A phenylalanine on a strand near the N terminus is the landmark of this site on Cytotoxin, a bacterial protein. Around it lie a second phenylalanine, the opening methionine and helices that mix greasy and polar side chains.

The target sequence: MLEFAFTRSFQKSLKRLHSHEKVAIQREVDSFMLAMDVRQVPTGFGLKKLGSDLWEFRADLPIRVLFQWDKRTITFLFVGNHNEVQRFLKHYQ

The binder is an antibody Fv, which starts as: VH: QVQLVQSGAEVKKPGASVKVSCKASGYTFTDGGINWVRQAPGQGLEWMGWIRPYTGETDYAQKVQGRVTMTADTSTSTAYMDLRSLRSDDTAVYYCARVIYELGRVRVDVWGQGTTVTVSS VL: DIVMTQTPLSLSVTPGQPASISCKSSQSLEKGDVVAQLYWYLQKPGQPPQLLIYEVSNRFSGVPDRFSGSGSGTDFTLKISRVEAEDVGIYYCMQLRRLRLTFGQGTKVEIK

Folding the sequences together gives this model.
Amino acid sequence: MLEFAFTRSFQKSLKRLHSHEKVAIQREVDSFMLAMDVRQVPTGFGLKKLGSDLWEFRADLPIRVLFQWDKRTITFLFVGNHNEVQRFLKHYQ
Amino acid sequence: QVQLVQSGAEVKKPGASVKVSCKASGYTFTDGGINWVRQAPGQGLEWMGWIRPYTGETDYAQKVQGRVTMTADTSTSTAYMDLRSLRSDDTAVYYCARVIYELGRVRVDVWGQGTTVTVSS
Amino acid sequence: DIVMTQTPLSLSVTPGQPASISCKSSQSLEKGDVVAQLYWYLQKPGQPPQLLIYEVSNRFSGVPDRFSGSGSGTDFTLKISRVEAEDVGIYYCMQLRRLRLTFGQGTKVEIK
């Protein structure tokens, strides 16, 4: 059974989105979690490995979701556009 | 309105089995999880395990491992907890409770009304 | 296996006075920036548990502001600023790390 966890950074970045973006991102994150549960992630998510256990997927055209995947745990780290994700990555490590 | 409605009270003899049902309404049953928690008379809450209805995957508490089976019927939005080889110390109120994800948060927020199971000779 | 320990196990409170309940976990409920999954429930006599506080300090919908949660690491506290007759019952802390729930022993709150 996959465990899904959330960071304070993820919650803060999600809270900063506009209301309509939040609804869309929630829907995409839910779809992603279901897809991961059955191990059948459609290519439309734009799933991309960034490091040894660090990943991103595309929740909306400009918006990326950054997560860590370690065995059976997926930890959502951040949500934002490309530049915001890059800034987050510089300070995350 | 999100609701979990459980089956009625049961009286059983030692060695028998019991199957408690938990019918969900007011939300998409496959989007979350169902926990089972019991409470012996005058005692605290004891987690028994949970099921993810979408996949049928389960995880059980060590104390009941080997005697419990949790299942879900997505066509009726109903979760079941089957406890076998009943003992007098299985006398308790059995609750179902949902786990749900919302806006990057995890909640165990809605509980069923409880099902009293009495095991006596 | 994370053990949750509540103190006290019983409280007798004069109406209108504050109450405080401690909950300690056998392991830290914080791991890096991961939000601690620490919850508080009230079980009134003859009723199922009802959620009061989620993620350490967030009041659930409809919960009066006299209830507050705080804490970090292994140490968590529920406070009731002014205990009312309707607050009588058993209070439980609960954690949800690695998909396994464990509960504190419960704290019975009574009005004297």

Every structure and binding outcome here comes from computation, and none from measurement. H: and L: mark the antibody's heavy and light chains, unprefixed residues belong to the target, and numbering runs sequentially along each chain. Each variant is built on and compared with the incumbent, the best design so far.

## H:Gly104 and L:Val35

What does H:Gly104→Leu/L:Val35→His do to binding? It weakens predicted binding, so the start remains the incumbent. The glycine, in CDR-H3, hydrogen-bonds to Gln11 through its backbone. Leucine trades that bond for one to Asp30 and lies against Phe6, Phe10, Gln26 and Val29, while H:Tyr101 loses Phe6. The histidine, in CDR-L1, adds a bond to Gln11. Leucine's bulk may displace the heavy-chain loop, but the pair leaves the cause open.

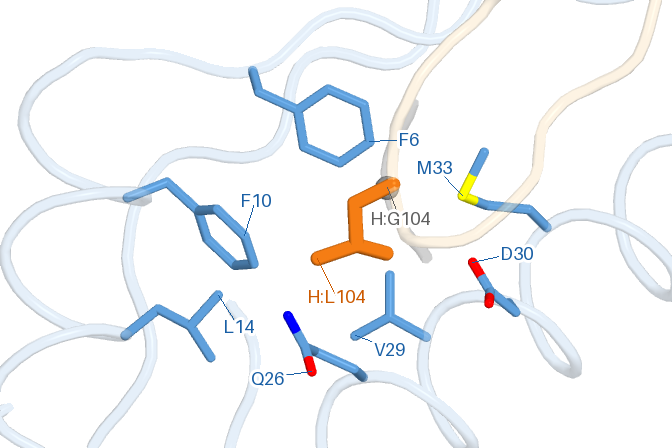
H:Gly104→Leu near Phe6, Phe10, Gln26 and Asp30, with the old binder laid onto the new pose, the old side chain gray, the new one orange and target residues blue. Throughout, dashed lines are the polar contacts of just the one model drawn; only those that persist from model to model count as bonds in the text.

## H:Leu103

Would binding suffer with H:Leu103→Val? Yes, it is predicted to, and leucine stays. This CDR-H3 leucine rests against Gln26 and bonds to it through the backbone. Valine loses both contacts and touches Leu14 instead, perhaps because a shorter, beta-branched side chain seats the loop differently.

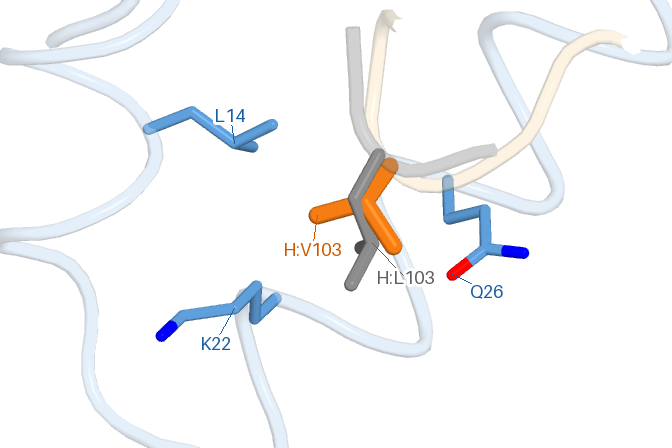
H:Leu103→Val beside Leu14, Lys22 and Gln26.

## H:Tyr101 to arginine

Up, down or flat: where does H:Tyr101→Arg send predicted binding? Down, so the change is dropped. The tyrosine reaches from CDR-H3 into a hydrophobic patch of Phe4, Phe6 and Met33. Arginine keeps the last two but loses Phe4, and its flexible, charged side chain probably suits the patch less well than a ring.

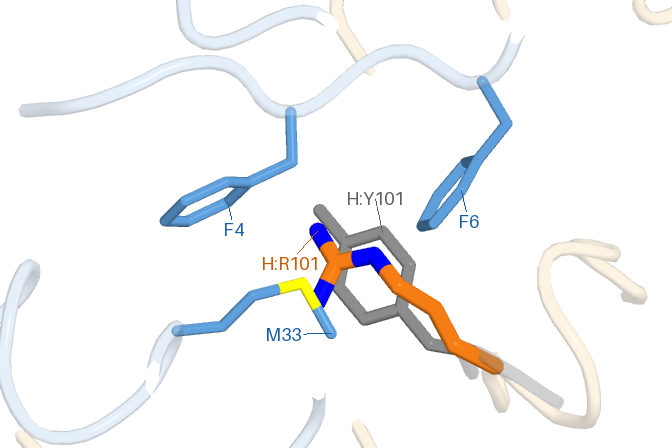
H:Tyr101→Arg with Phe4, Phe6 and Met33.

## H:Arg105

What does H:Arg105→Thr do to binding? It strengthens modelled binding, and the variant becomes the incumbent. Arginine in this CDR-H3 position leans on Gln11, whereas threonine only grazes Phe6 and Gln11. No new contact explains the gain, though a compact residue may be easier for the loop to accommodate.

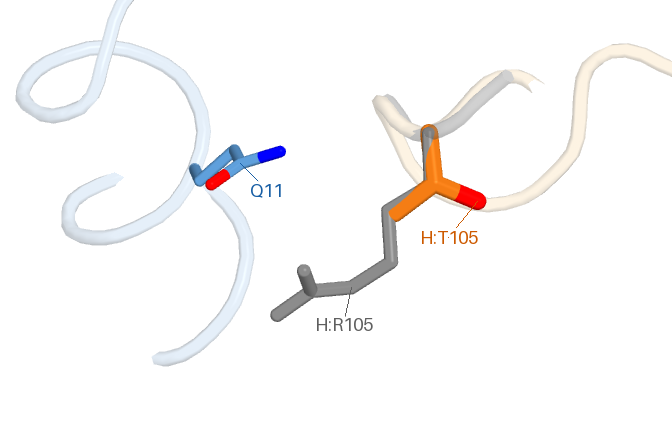
H:Arg105→Thr next to Gln11.

## L:Arg98

Would L:Arg98→Lys hurt binding? No, it is expected to hold steady, and the incumbent keeps arginine. Lysine gives up some packing against Glu3 but preserves the positive charge and the backbone hydrogen bond from CDR-L3 to that residue. The bond may matter more than the side chain's exact shape.

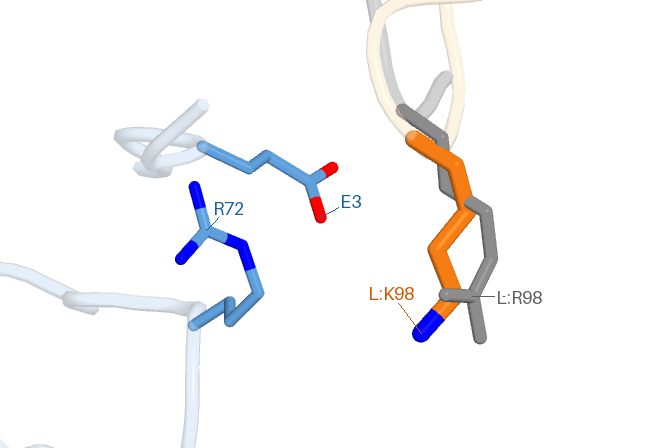
L:Arg98→Lys near Glu3 and Arg72.

## H:Glu102 and L:Gln37

Does predicted binding go up, go down or stay flat with H:Glu102→Pro/L:Gln37→His? Up, and both changes carry forward. Proline in CDR-H3 skims Gln26, as glutamate does, while histidine in CDR-L1 loses glutamine's faint contact with Glu3 and Phe4. Nearby, H:Tyr101 gains a backbone bond to Gln26 and L:Leu99 meets Glu3, although H:Asp31 comes close to the like-charged Asp30. Proline may stiffen the loop in a useful shape, but neither change can be credited alone.

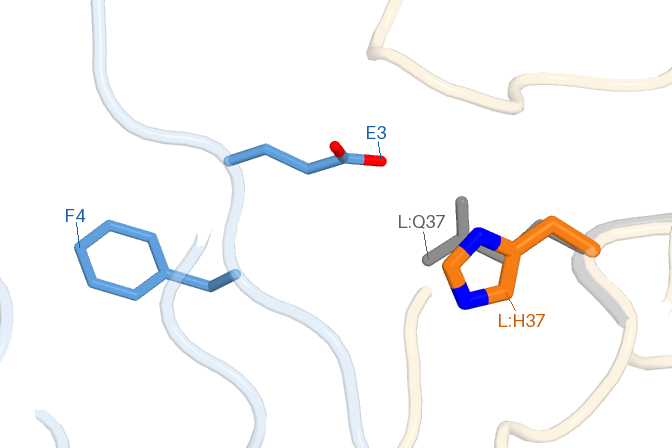
L:Gln37→His with Glu3 and Phe4.

## L:Leu99

What is the effect of L:Leu99→Asn? Computed binding strengthens, making this the new incumbent. The CDR-L3 leucine sits against Met1 and Glu3. Asparagine keeps the Glu3 contact and exchanges the one with Met1 for a hydrogen bond to the backbone of Leu2. An exposed stretch of backbone plausibly suits a neutral amide better than a hydrocarbon.

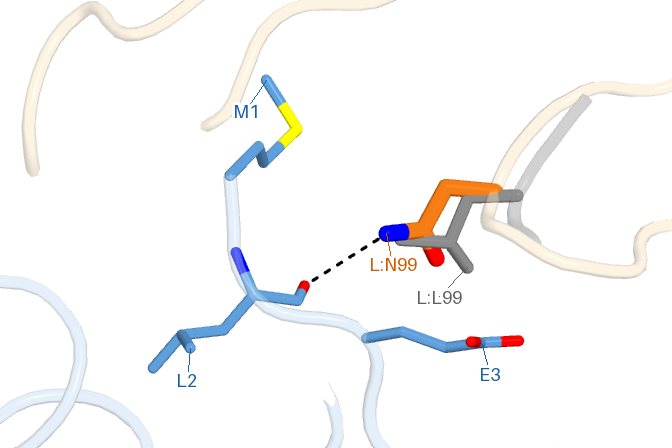
L:Leu99→Asn beside Met1, Leu2 and Glu3.

## H:Pro102 and L:Asp33

Would binding suffer under H:Pro102→Asn/L:Asp33→Thr? Yes, the predicted loss is large, and neither change is kept. The CDR-L1 aspartate nestles against Thr7 and Arg8 and hydrogen-bonds to both the side chain and backbone of Ser9, near the start of a helix, where negative charge is often welcome. Threonine retains only the backbone bond with Arg8. Asparagine gains a backbone bond to Asp30 but removes proline's constraint, so either change could contribute.

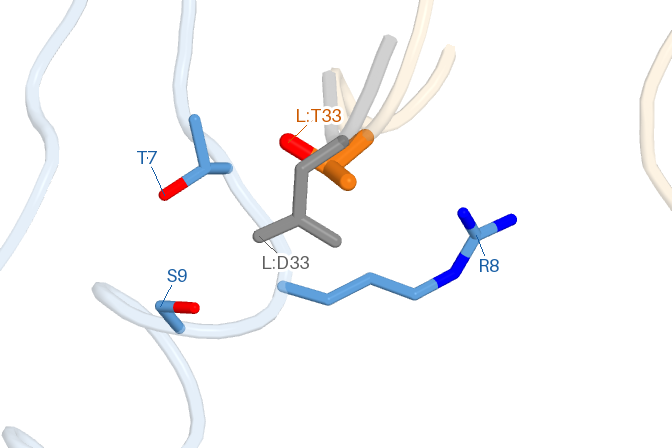
L:Asp33→Thr with Thr7, Arg8 and Ser9.

## L:Val35

Up, down or flat for L:Val35→Ile? Predicted binding is flat, so valine stays. Both residues pair backbone to backbone with Phe6 and lie against Thr7 and Arg8. The larger isoleucine also reaches Gln11, with no evident benefit.

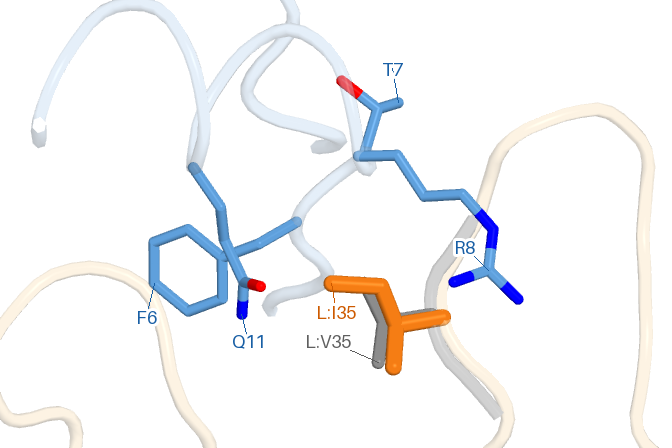
L:Val35→Ile alongside Phe6, Thr7, Arg8 and Gln11.

## H:Tyr101 to leucine

What does H:Tyr101→Leu do to binding? It sharply weakens modelled binding, and the incumbent stands. Leucine still touches Phe4 and Met33, but loses Phe6 and the backbone bond to Gln26. Being hydrophobic seems insufficient here: the patch probably needs the reach and flat face of an aromatic ring.

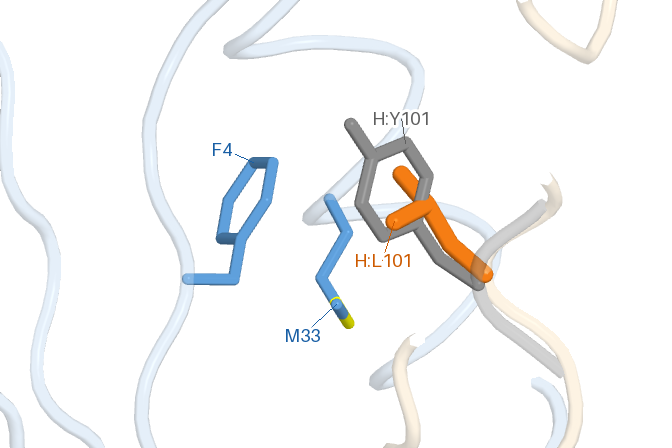
H:Tyr101→Leu near Phe4 and Met33, with the old binder laid onto the new pose.

## H:Thr105 and L:Val35

Would H:Thr105→Arg/L:Val35→Ile cost any binding? Yes, predicted binding falls, and the pair is set aside. Arginine touches and hydrogen-bonds to Gln11, which threonine merely brushes. Isoleucine keeps Arg8 but loses Thr7 and the backbone pairing with Phe6. Since isoleucine alone is neutral and threonine has already outperformed arginine, arginine is the likelier cause, possibly by disturbing the fit of CDR-L1.

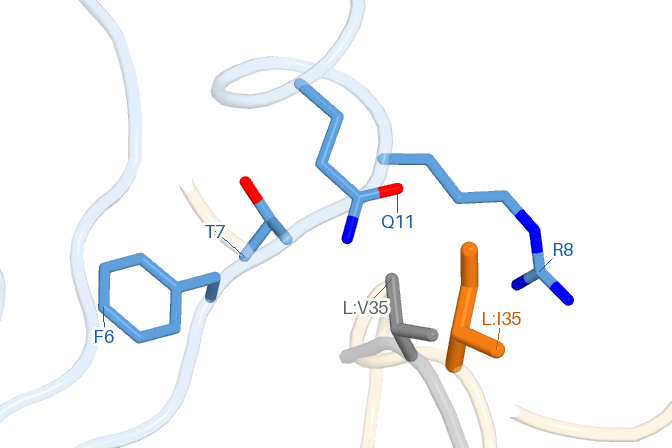
L:Val35→Ile with Phe6, Thr7, Arg8 and Gln11.

## L:Glu55 and L:Asn99

Which way, if any, does L:Glu55→Ser/L:Asn99→Glu move computed binding? Far down, so both are discarded. Serine loses the hydrogen bond from CDR-L2 to Gln11. The new glutamate in CDR-L3 loses asparagine's contacts with Leu2 and Glu3 and scarcely reaches Met1. Repulsion from Glu3 is plausible, but the two changes' effects cannot be separated.

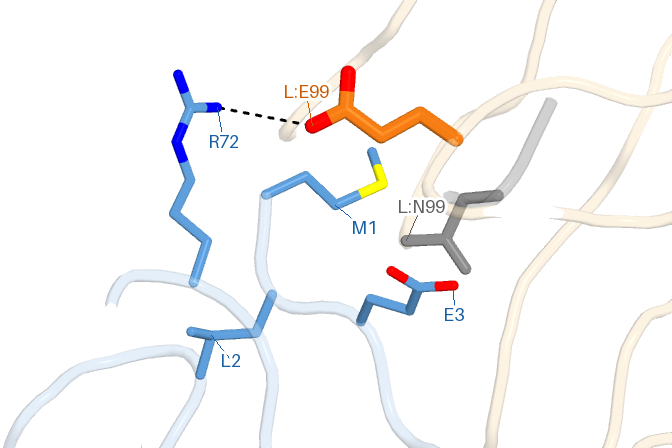
L:Asn99→Glu near Met1, Leu2, Glu3 and Arg72.

## H:Tyr101 to aspartate

What happens to binding with H:Tyr101→Asp? It is predicted to weaken greatly, and tyrosine remains. The variant yields no reliable model of the complex, so its contacts cannot be read. A short, charged side chain is presumably a poor substitute for a ring spanning Phe4, Phe6 and Met33.

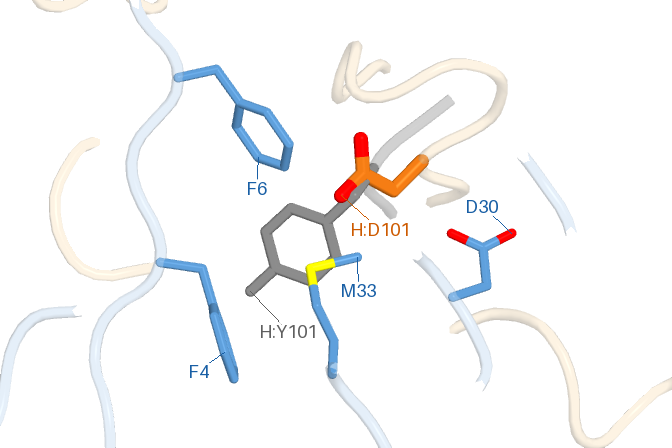
H:Tyr101→Asp with Phe4, Phe6, Asp30 and Met33.

## H:Gly104

Would binding suffer with H:Gly104→Lys? Yes, predicted binding drops steeply, and glycine stays. Lysine stretches across Phe6, Phe10, Leu14, Gln26 and Val29, bonds to the Gln26 backbone and forms a salt bridge with Asp30. Yet glycine's bond to Gln11 disappears, and H:Arg52 and H:Thr55 lose their packing against Asp37. As with leucine here, fitting a large side chain may shift the binder at a cost the new contacts cannot repay.

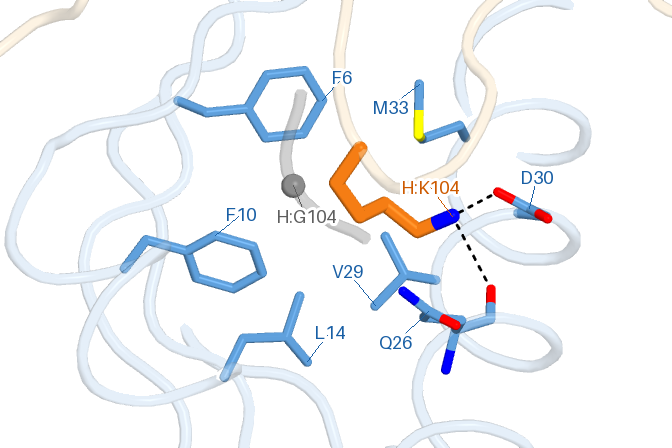
H:Gly104→Lys among Phe6, Phe10, Leu14, Gln26 and Asp30.

## H:Leu103 to methionine

Is binding up, down or flat with H:Leu103→Met? Flat in the prediction, so the incumbent is unchanged. Methionine preserves leucine's contact with Lys22 and backbone bond to Gln26, and adds packing against Leu14 and Gln26. Together with the valine result, this suggests that keeping the bond matters more than covering extra surface.

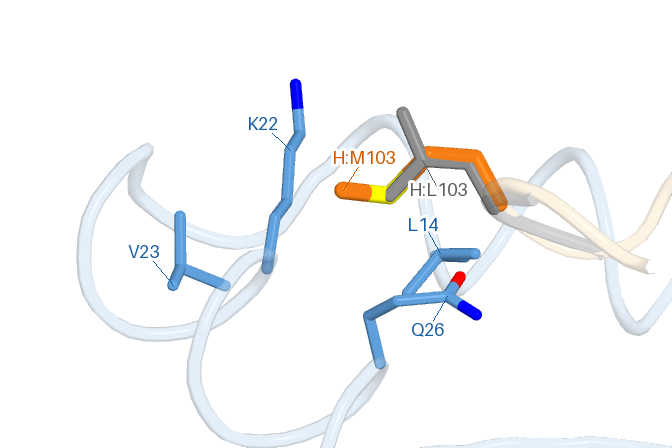
H:Leu103→Met beside Leu14, Lys22, Val23 and Gln26.

## H:Tyr54

What does H:Tyr54→Phe do to binding? Nothing notable: predicted binding holds steady, and tyrosine is retained. Either ring in this CDR-H2 position rests on Leu34 and Val38, so the hydroxyl appears dispensable.

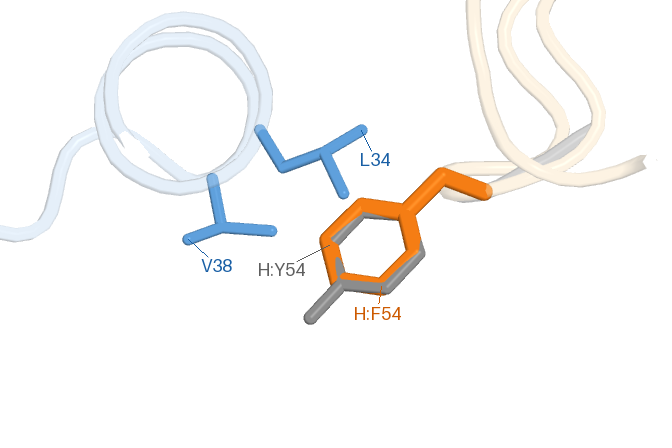
H:Tyr54→Phe with Leu34 and Val38.

## What the target wants

The best design carries H:Glu102→Pro/H:Arg105→Thr/L:Gln37→His/L:Leu99→Asn. It ranks far above the start in predicted binding, and its interface is modelled with confidence.

Its sequence: VH: QVQLVQSGAEVKKPGASVKVSCKASGYTFTDGGINWVRQAPGQGLEWMGWIRPYTGETDYAQKVQGRVTMTADTSTSTAYMDLRSLRSDDTAVYYCARVIYPLGTVRVDVWGQGTTVTVSS VL: DIVMTQTPLSLSVTPGQPASISCKSSQSLEKGDVVAHLYWYLQKPGQPPQLLIYEVSNRFSGVPDRFSGSGSGTDFTLKISRVEAEDVGIYYCMQLRRNRLTFGQGTKVEIK

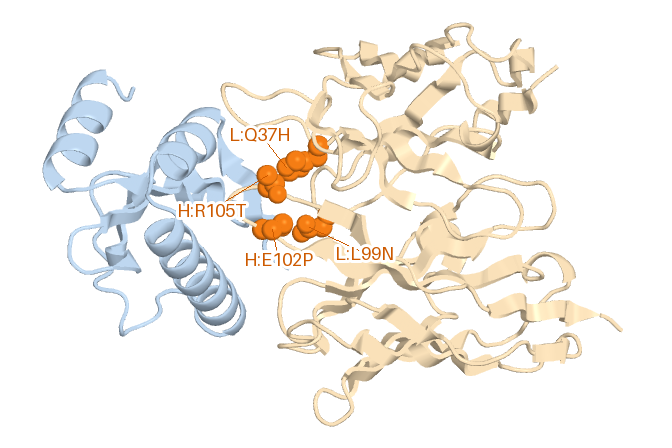
The whole final complex, with the target pale blue, the binder pale orange and side chains that differ from the start as orange spheres.

At the core, the predictions favor an aromatic ring at H:101 over Phe4, Phe6 and Met33, where tyrosine beats arginine, leucine and aspartate. Around it they favor leucine or methionine at H:103, glycine at H:104 and threonine over arginine at H:105. Proline at H:102 and histidine at L:37 are supported only as a pair. Another ring at H:54, tyrosine or phenylalanine, covers Leu34 and Val38.

On the light chain, the predictions favor hydrogen bonding along the target's N-terminal stretch. That means asparagine at L:99 for the Leu2 backbone, and backbone bonds from L:35 and L:98, which each tolerate a conservative swap. L:Asp33 at Ser9 and L:Glu55 at Gln11 look worth keeping, though that evidence comes from paired changes.

The choices to avoid are charge in the hydrophobic patch, valine at H:103, bulk at H:104 and probably an acid at L:99. On this target, extra contacts can accompany weaker predicted binding when existing backbone bonds are lost.